The starting design is a nanobody directed at a DUF1036 domain-containing protein from Actinomycetes.

Target sequence, possibly a single domain of the protein: MGLYFQNSTSGTVWVAYAYSNSDCSSEGDPWSKKGWFQVAPSTEVKVRSGPVNGAKYFFFAENQDRSRSWSGEFTTQLPDRAFDWCWTTGSSDSRLLGMRKIIAPVTSIDHTINLT

Starting nanobody: QVQLQESGGGLVQAGGSLRLSCAASRSISNILAMNWYRQPPGMQRELVATITRNGRTMYADSVKGRFTISRDRARNTVYLQMNSLKPEDTGVYYCNALVSRGSDGGLASYWGQGTQVTVSS

This is the structural model for those sequences.
């Protein structure tokens, strides 16, 4: 059980996602963001373990050459390296990218985002 | 929960300038980011500029060097200074705020009603 990303494209996709984290409350926002998860073509990756029923997440994904992306309106700073940061954290080498909101169904213990 | 009101749009000749304002109904210190989007006629809305809570600014390539986003925390207002305007800058400009509503409420996105900018040649 968990949150999964399935890559239904022909090329490698890189995923960052955001999740609720009470440890970040002192940063003024109880949300974290983590990346990057590599998802090979026609495979899936579990980015988070445990039941996801009714939980909210955010994600950004892009292919290897950045010619295609899966994005949304929730802007945040994402670096070109591995990270596990509070939502408000950034760096001089970050891009400002928009994440897409996910709400996992209340009836499911896992949830898969299909990247097409 | 956050109400946004844009102003400052209008008709201007190419090469001219406009300053857009976005007044927020609550203190902008609790807002994670303020954004300006625009929607050209017959096209999708696109991100133009962002100012984050810590003051970092980012711009779309098409406006970089011509547009400046800034804020006045005392007035709960974000500005977009638009210089060297071109006909392709024509569109409805929207203010957008990203707000944290806590762990259970998640992140929320609030939009103003928009202000028309028309750049004539």
């Amino acid at each position: 059980m968990g949150l999964y990303f399935q890559n239904s494209t022909s090329g490698t996709v890189w995923v960052a996602y955001a999740y609720s984290n009470s440890d970040c409350s002192s940063e003024g926002d109880p949300w974290s963001k983590k990346g990057w998860f590599q998802v090979a073509p026609s495979t899936e990756v579990k980015v988070r373990s445990g039941p996801v029923n009714g939980a909210k997440y955010f994600f950004f994904a892009e292919n290897q050459d950045r010619s295609r992306s899966w994005s949304g309106e929730f802007t945040t700073q994402l670096p070109d390296r591995a990270f596990d940061w509070c939502w408000t954290t950034g760096s001089s080498d970050s891009r400002l990218l928009g994440m897409r909101k996910i709400i996992a169904p209340v009836t499911s213990i896992d949830h898969t985002i299909n990247l097409t | 929960q956050v109400q946004l009101q844009e102003s400052g749009g209008g008709l201007v000749q190419a090469g001219g300038s406009l300053r857009l304002s976005c007044a927020a109904s609550r203190s902008i210190s609790n807002i994670l980011a303020m954004n300006w989007y625009r929607q050209p006629p017959g096209m999708q809305r696109e991100l133009v500029a962002t100012i984050t809570r810590n003051g970092r600014t980012m711009y779309a390539d098409s406006v970089k060097g011509r547009f400046t986003i800034s804020r006045d925390r005392a007035r709960n207002t974000v500005y977009l200074q638009m210089n060297s305007l071109k006909p392709e800058d024509t569109g409805v400009y929207y203010c957008n705020a990203l707000v944290s509503r806590g762990s259970d409420g998640g992140l929320a996105s609030y939009w103003g009603q928009g202000t028309q900018v028309t750049v004539s040649s």

Residues are numbered sequentially along each chain, without an antibody numbering scheme. All structures and outcomes here are computed, not measured, and real binding may differ.

The nanobody leans heavily on CDR3. Its L98 and L107 rest against a largely aromatic patch formed by the target's W31, F58, F74, T75 and W87, while the backbone of G102 and D104 hydrogen-bonds to the target's W31 and K56. In CDR2, T50 and M58 lie against the target's L96, and L32 of CDR1 meets the target's D29. This is the first working design, against which new mutations are compared.

Q: What happens with R to K at position 53 in CDR2, together with G to Y at position 106 in CDR3?

A: The pair is predicted to be harmful. R53 hydrogen-bonds to the backbone of the target's E27, and G106 grazes the target's W31 and K56. The mutant has no reliable placement, so its contacts cannot show which mutation is responsible.

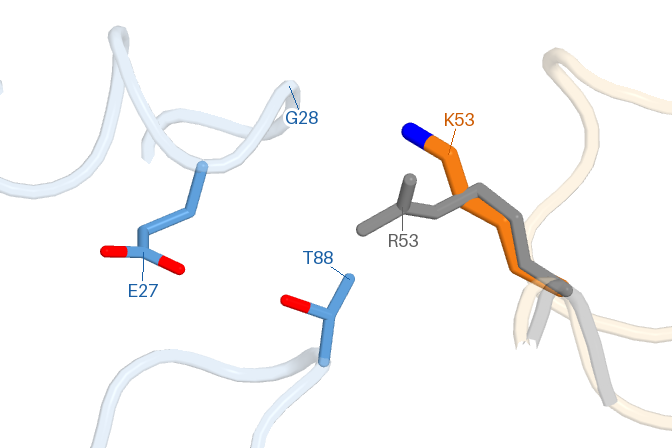
R to K at position 53, overlaid on the earlier pose near target E27, G28 and T88, with the old side chain gray, the new one orange and target residues blue. Only one of the repeated predictions is pictured each time, with dashes for its possible hydrogen bonds; the text goes by what most predictions agree on, which may be fewer bonds.

Q: How about R to Y at position 56 in CDR2, with L to W at position 98 in CDR3?

A: Computed binding goes down. R56 hydrogen-bonds to the target's Q77 and S91 backbone, and L98 sits against its F74 and T75. The new design docks uncertainly. Tryptophan may crowd the patch, but neither mutation is isolated.

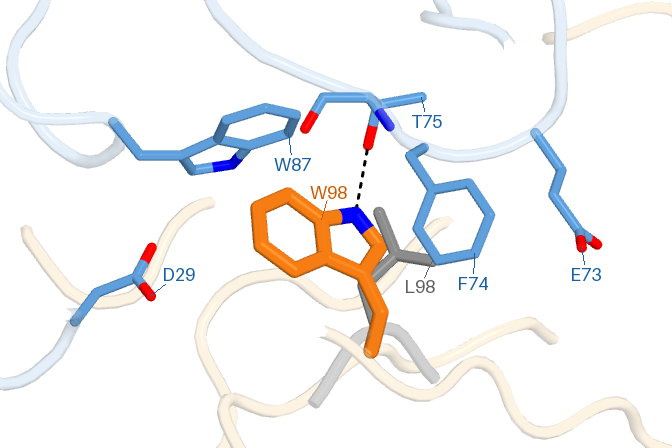
L to W at position 98, with target D29, E73, F74, T75 and W87.

Q: What does S to P at position 109, late in CDR3, do?

A: It is predicted to be harmful. Serine hydrogen-bonds to the target's E73 and lies against F74. Proline cannot donate a hydrogen bond and constrains the backbone, either of which could explain why no dependable pose emerges.

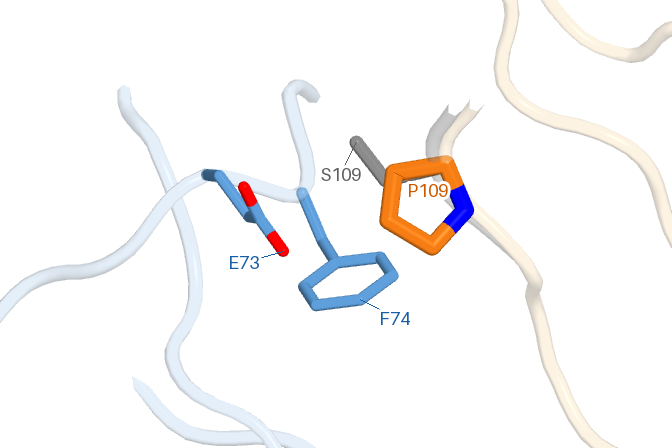
S to P at position 109, beside target E73 and F74.

Q: How does CDR3 take G to I at position 102 plus G to L at position 106?

A: Computed binding goes down. The G102 backbone bonds to the target's W31, and G106 brushes W31 and K56. The mutant's placement is uncertain; the loop may need the small size or flexibility of at least one glycine.

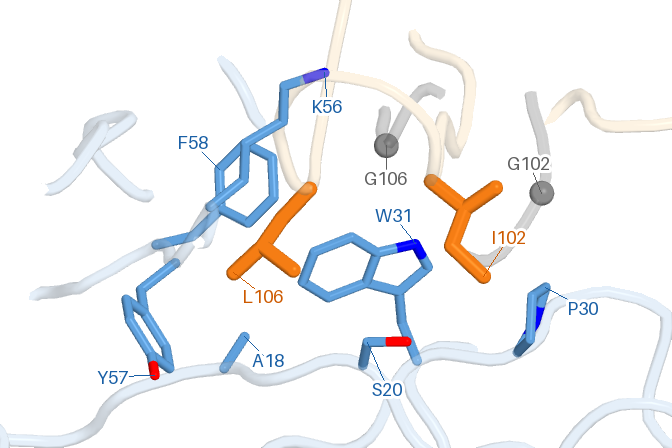
G to I at position 102 and G to L at position 106, overlaid on the earlier pose near target P30, W31, K56 and F58.

Q: What follows from S to R at position 100 and S to H at position 109, both in CDR3?

A: Together they are predicted to be harmful. The serines hydrogen-bond to the target's D29 and E73, respectively. Although basic side chains might seem to suit those acids, no convincing complex forms, perhaps because one or both are too large.

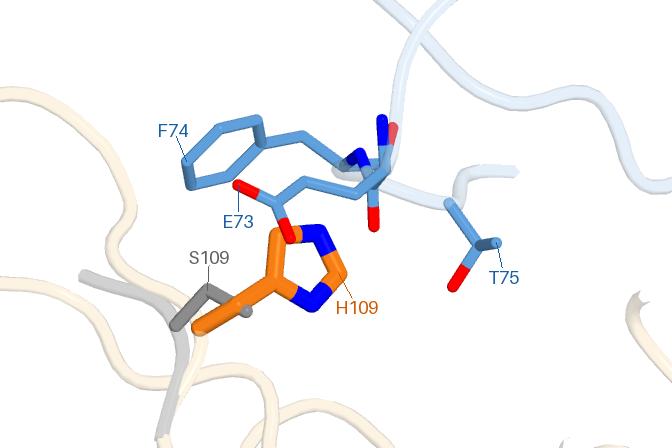
S to H at position 109, overlaid on the earlier pose by target E73, F74 and T75.

Q: And R to K at position 53 on its own?

A: Computed binding goes up, and this becomes the working design. The bond to the target's E27 backbone gives way to a faint contact with G28, which does not explain the gain. The result does point to Y106 as the likely problem in the first design.

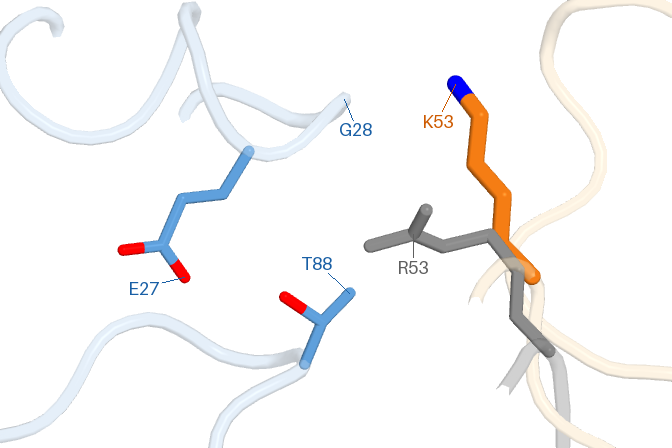
R to K at position 53, with target E27, G28 and T88.

Q: What is the effect of G to E at position 105 in CDR3?

A: The mutation is predicted to be helpful and is kept. Glycine skims the target's K56, whereas glutamate lightly touches both K56 and K101. Attraction to these lysines may account for the gain, even though the nanobody's S103 loses a hydrogen bond to the target's S20.

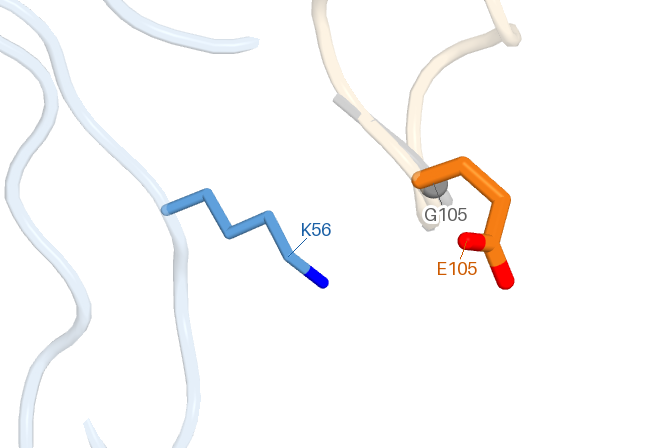
G to E at position 105, next to target K56.

Q: How does M to N at position 58 in CDR2 fare?

A: Computed binding goes down sharply. In the working design, methionine lies against the target's Q77 and L96. Asparagine is shorter and polar, so it probably cannot replace that nonpolar contact, and the complex becomes uncertain.

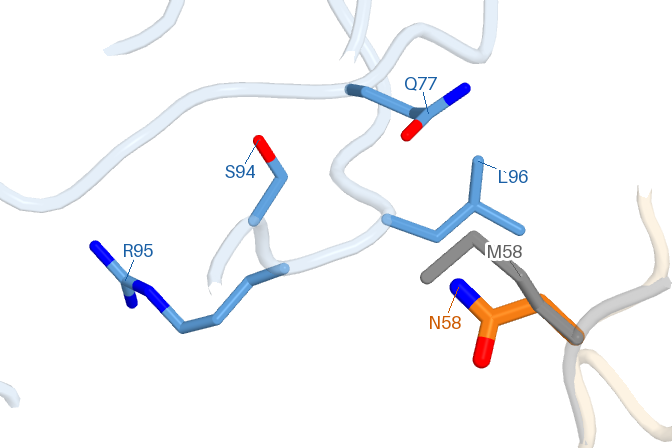
M to N at position 58, overlaid on the earlier pose among target Q77, S94, R95 and L96.

Q: What comes of R to F at position 56 in CDR2?

A: It is predicted to be helpful and joins the working design. Arginine's hydrogen bonds to the target's Q77 and S91 disappear, and phenylalanine only grazes Q77. These contacts leave the gain unexplained, but the arginine's bonds appear dispensable.

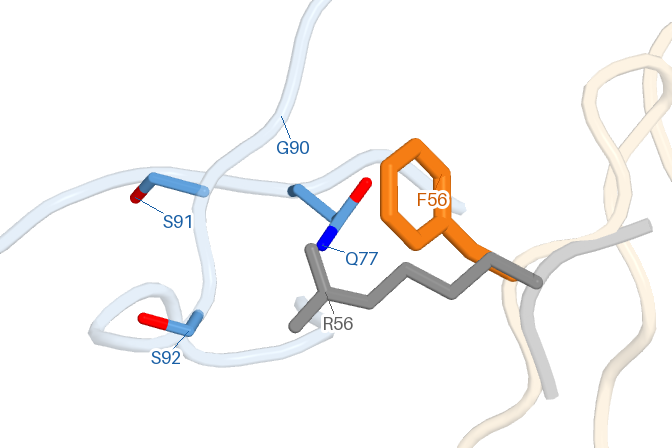
R to F at position 56, with target Q77, G90, S91 and S92.

Q: What about S to R at position 103 in CDR3?

A: Computed binding goes down. Both side chains rest against the target's P30, and the nanobody's L107 even picks up contact with the target's W31, so the contacts offer no clear cause. Added positive charge near the target's lysines is one possibility.

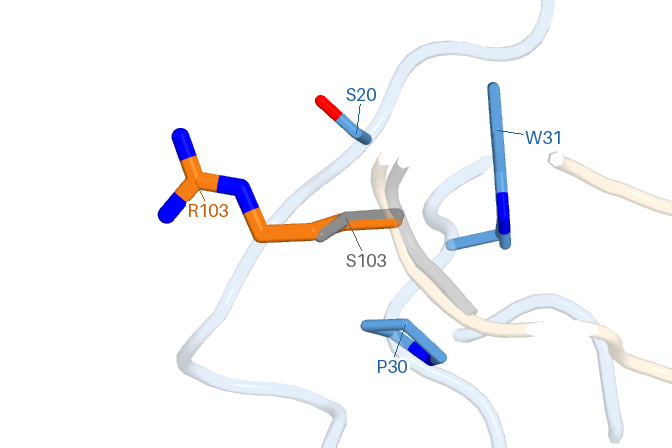
S to R at position 103, near target S20, P30 and W31.

Q: Where does L to S at position 98 in CDR3 lead?

A: It is predicted to be very harmful. Leucine fits against the target's F74 and T75, while serine only just reaches these and E73. A small polar side chain probably leaves this hydrophobic spot underfilled.

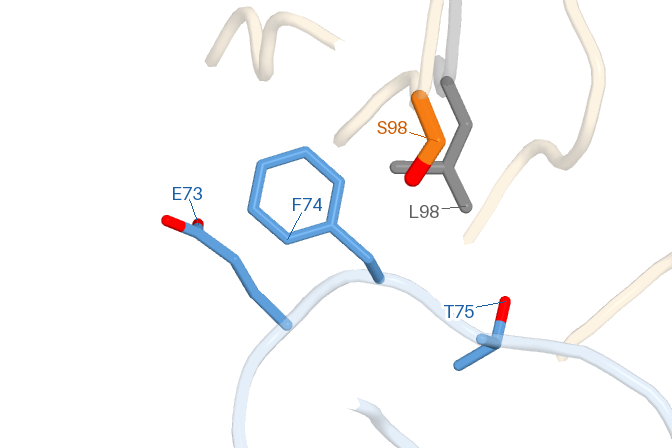
L to S at position 98, facing target E73, F74 and T75.

Q: What happens with T to D at position 52 in CDR2?

A: Computed binding goes down. Threonine has no consistent target contact, and aspartate adds a hydrogen bond to the target's Q77. The nanobody's K53 and L107 also gain contacts with the target's T88 and W31, but M58 loses Q77. That loss, or the cost of partly burying a charge, may outweigh the additions.

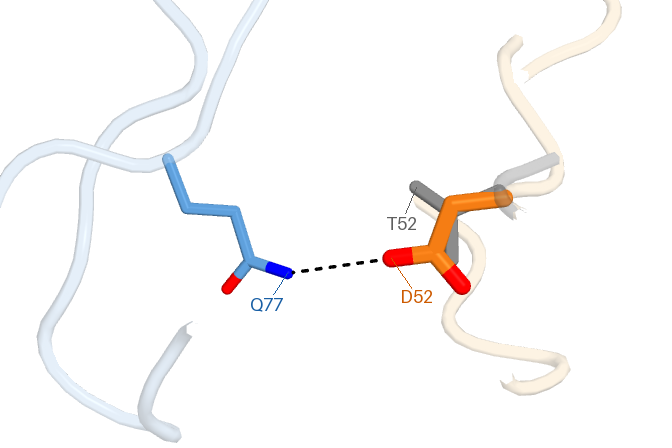
T to D at position 52, beside target Q77.

Q: How does the design respond to D to Y at position 104 in CDR3?

A: The mutation is predicted to be strongly harmful. D104 bonds through its backbone to the target's K56, and the tyrosine version finds no trustworthy pose. The ring may distort the loop, or the negative charge may be missed near that lysine.

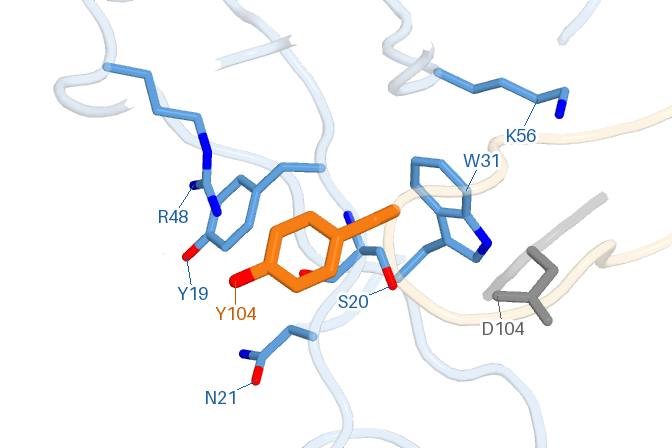
D to Y at position 104, overlaid on the earlier pose near target S20, W31, R48 and K56.

Q: What if CDR3 receives L to Y at position 98 and E to G at position 105?

A: Computed binding goes down steeply. L98 contacts the target's F74 and T75, E105 lies near its K56 and K101, and the mutant cannot be placed reliably. Undoing a helpful mutation may contribute, as may a bulky ring at position 98; this design cannot separate them.

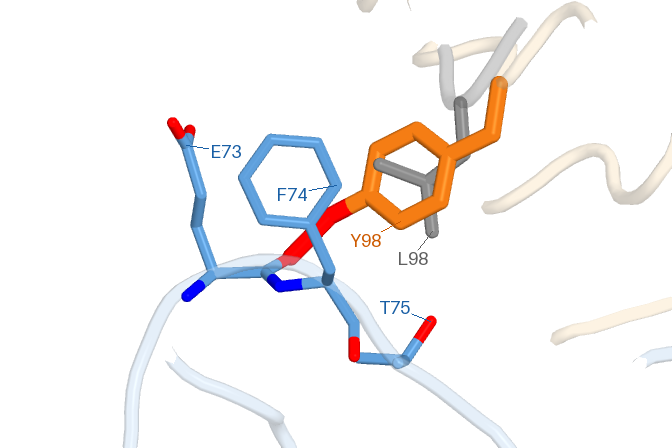
L to Y at position 98, with target E73, F74 and T75.

Q: And L to F at position 107 with S to N at position 109, also in CDR3?

A: The pair is predicted to be helpful, and both are carried forward. Phenylalanine keeps leucine's contacts with the target's F58, F74 and W87 and adds D29 and W31. The backbone bond to the target's K101 passes from nanobody position 107 to E105. Asparagine bonds to the target's E73 backbone but gives up serine's close fit against E73 and F74. The nanobody's N35 and L98 loosen from the target's T75, and its W111 loses a bond to E73. Better filling of the aromatic patch is plausible, though neither mutation can be credited alone.

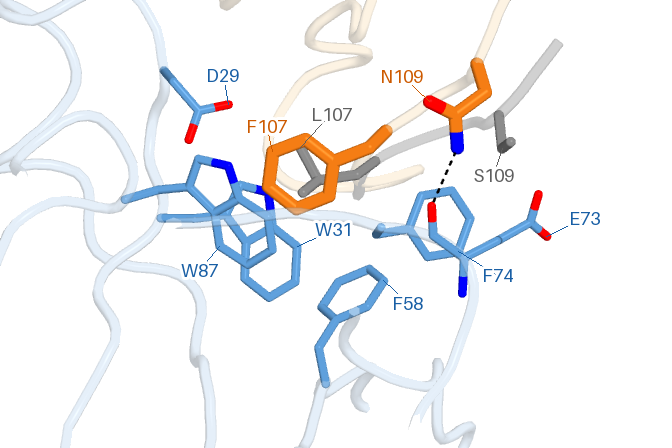
L to F at position 107 and S to N at position 109, with target D29, W31, F58, E73, F74 and W87.

Q: What does N to D at position 109 do?

A: Computed binding goes down a long way, and the pose is uncertain. Asparagine hydrogen-bonds to the backbone of the target's E73. Aspartate has a similar shape but lacks the amide donor, and its charge probably repels that glutamate.

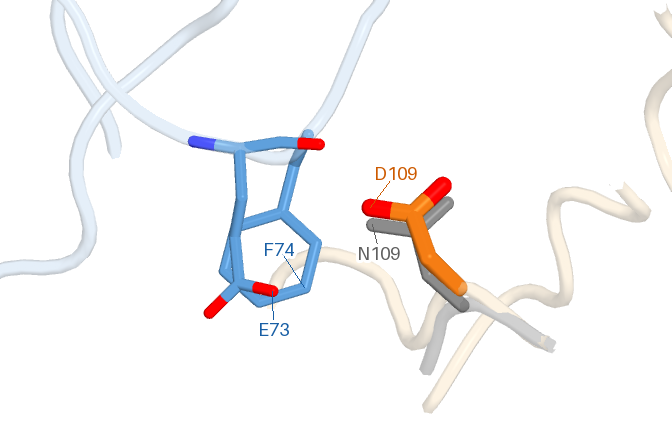
N to D at position 109, overlaid on the earlier pose beside target E73 and F74.

Q: How does N to Y at position 35 in CDR1 turn out?

A: It is predicted to be severely harmful. Asparagine makes only slight contact with the target's T75 and L96, yet tyrosine yields no credible pose. There may be too little room for a ring.

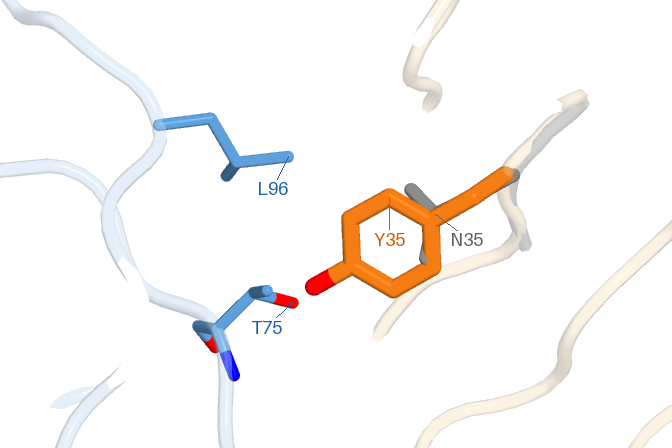
N to Y at position 35, overlaid on the earlier pose by target T75 and L96.

Q: What is the effect of S to G at position 103 in CDR3?

A: Computed binding goes down greatly. Serine rests on the target's P30, whereas glycine merely brushes S20, P30 and W31. The nanobody's S100 loosens from the target's D29, and G102 and D104 lose their backbone bonds to W31 and K56. Serine thus seems to hold this stretch in shape, which neither replacement improves on.

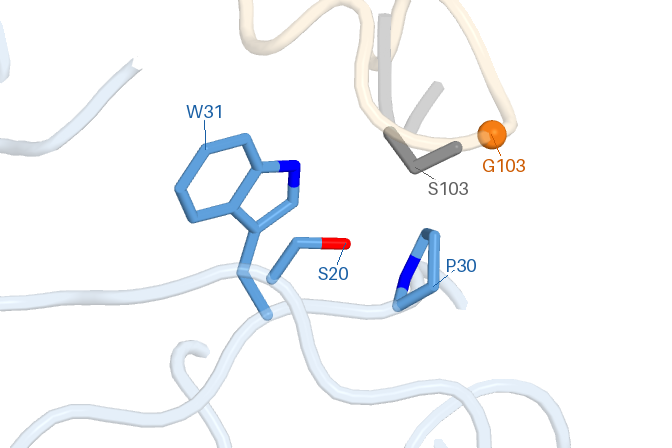
S to G at position 103, near target S20, P30 and W31.

The best design overall carries K53, F56, E105, F107 and N109. Its computed binding is far above that of the start, and its interface is modelled with confidence.

Final nanobody: QVQLQESGGGLVQAGGSLRLSCAASRSISNILAMNWYRQPPGMQRELVATITKNGFTMYADSVKGRFTISRDRARNTVYLQMNSLKPEDTGVYYCNALVSRGSDEGFANYWGQGTQVTVSS

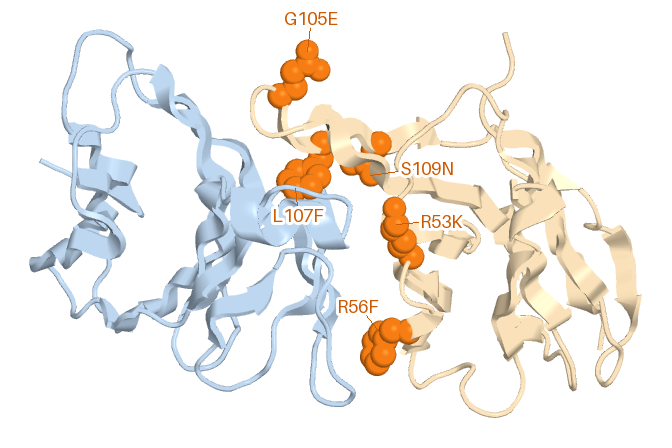
The whole final complex, with the target pale blue, the nanobody pale orange and side chains that differ from the start as orange spheres.

For this target, the predictions favor hydrophobic side chains at two sites. In CDR3, L98 meets the target's F74 and W87, while F107 spans those residues along with W31 and F58. In CDR2, M58 covers the target's Q77, R95 and L96, with framework L47 also against L96 and F56 now against Q77, S91 and S92.

Between them, positions 100 to 109 also supply polar support. The predictions favor serines at 100 and 103 beside the target's D29 and P30, acids at 104 and 105 near its K56 and K101, and a neutral hydrogen-bond donor at 109 by E73. At 53, they prefer lysine to arginine.

They disfavor small polar residues at 58 and 98, tyrosine at 35 and 104, aspartate at 52 and 109, proline at 109, and arginine or glycine at 103. Bulk at 98, 102 and 106 is also suspect, although that evidence comes only from paired mutations.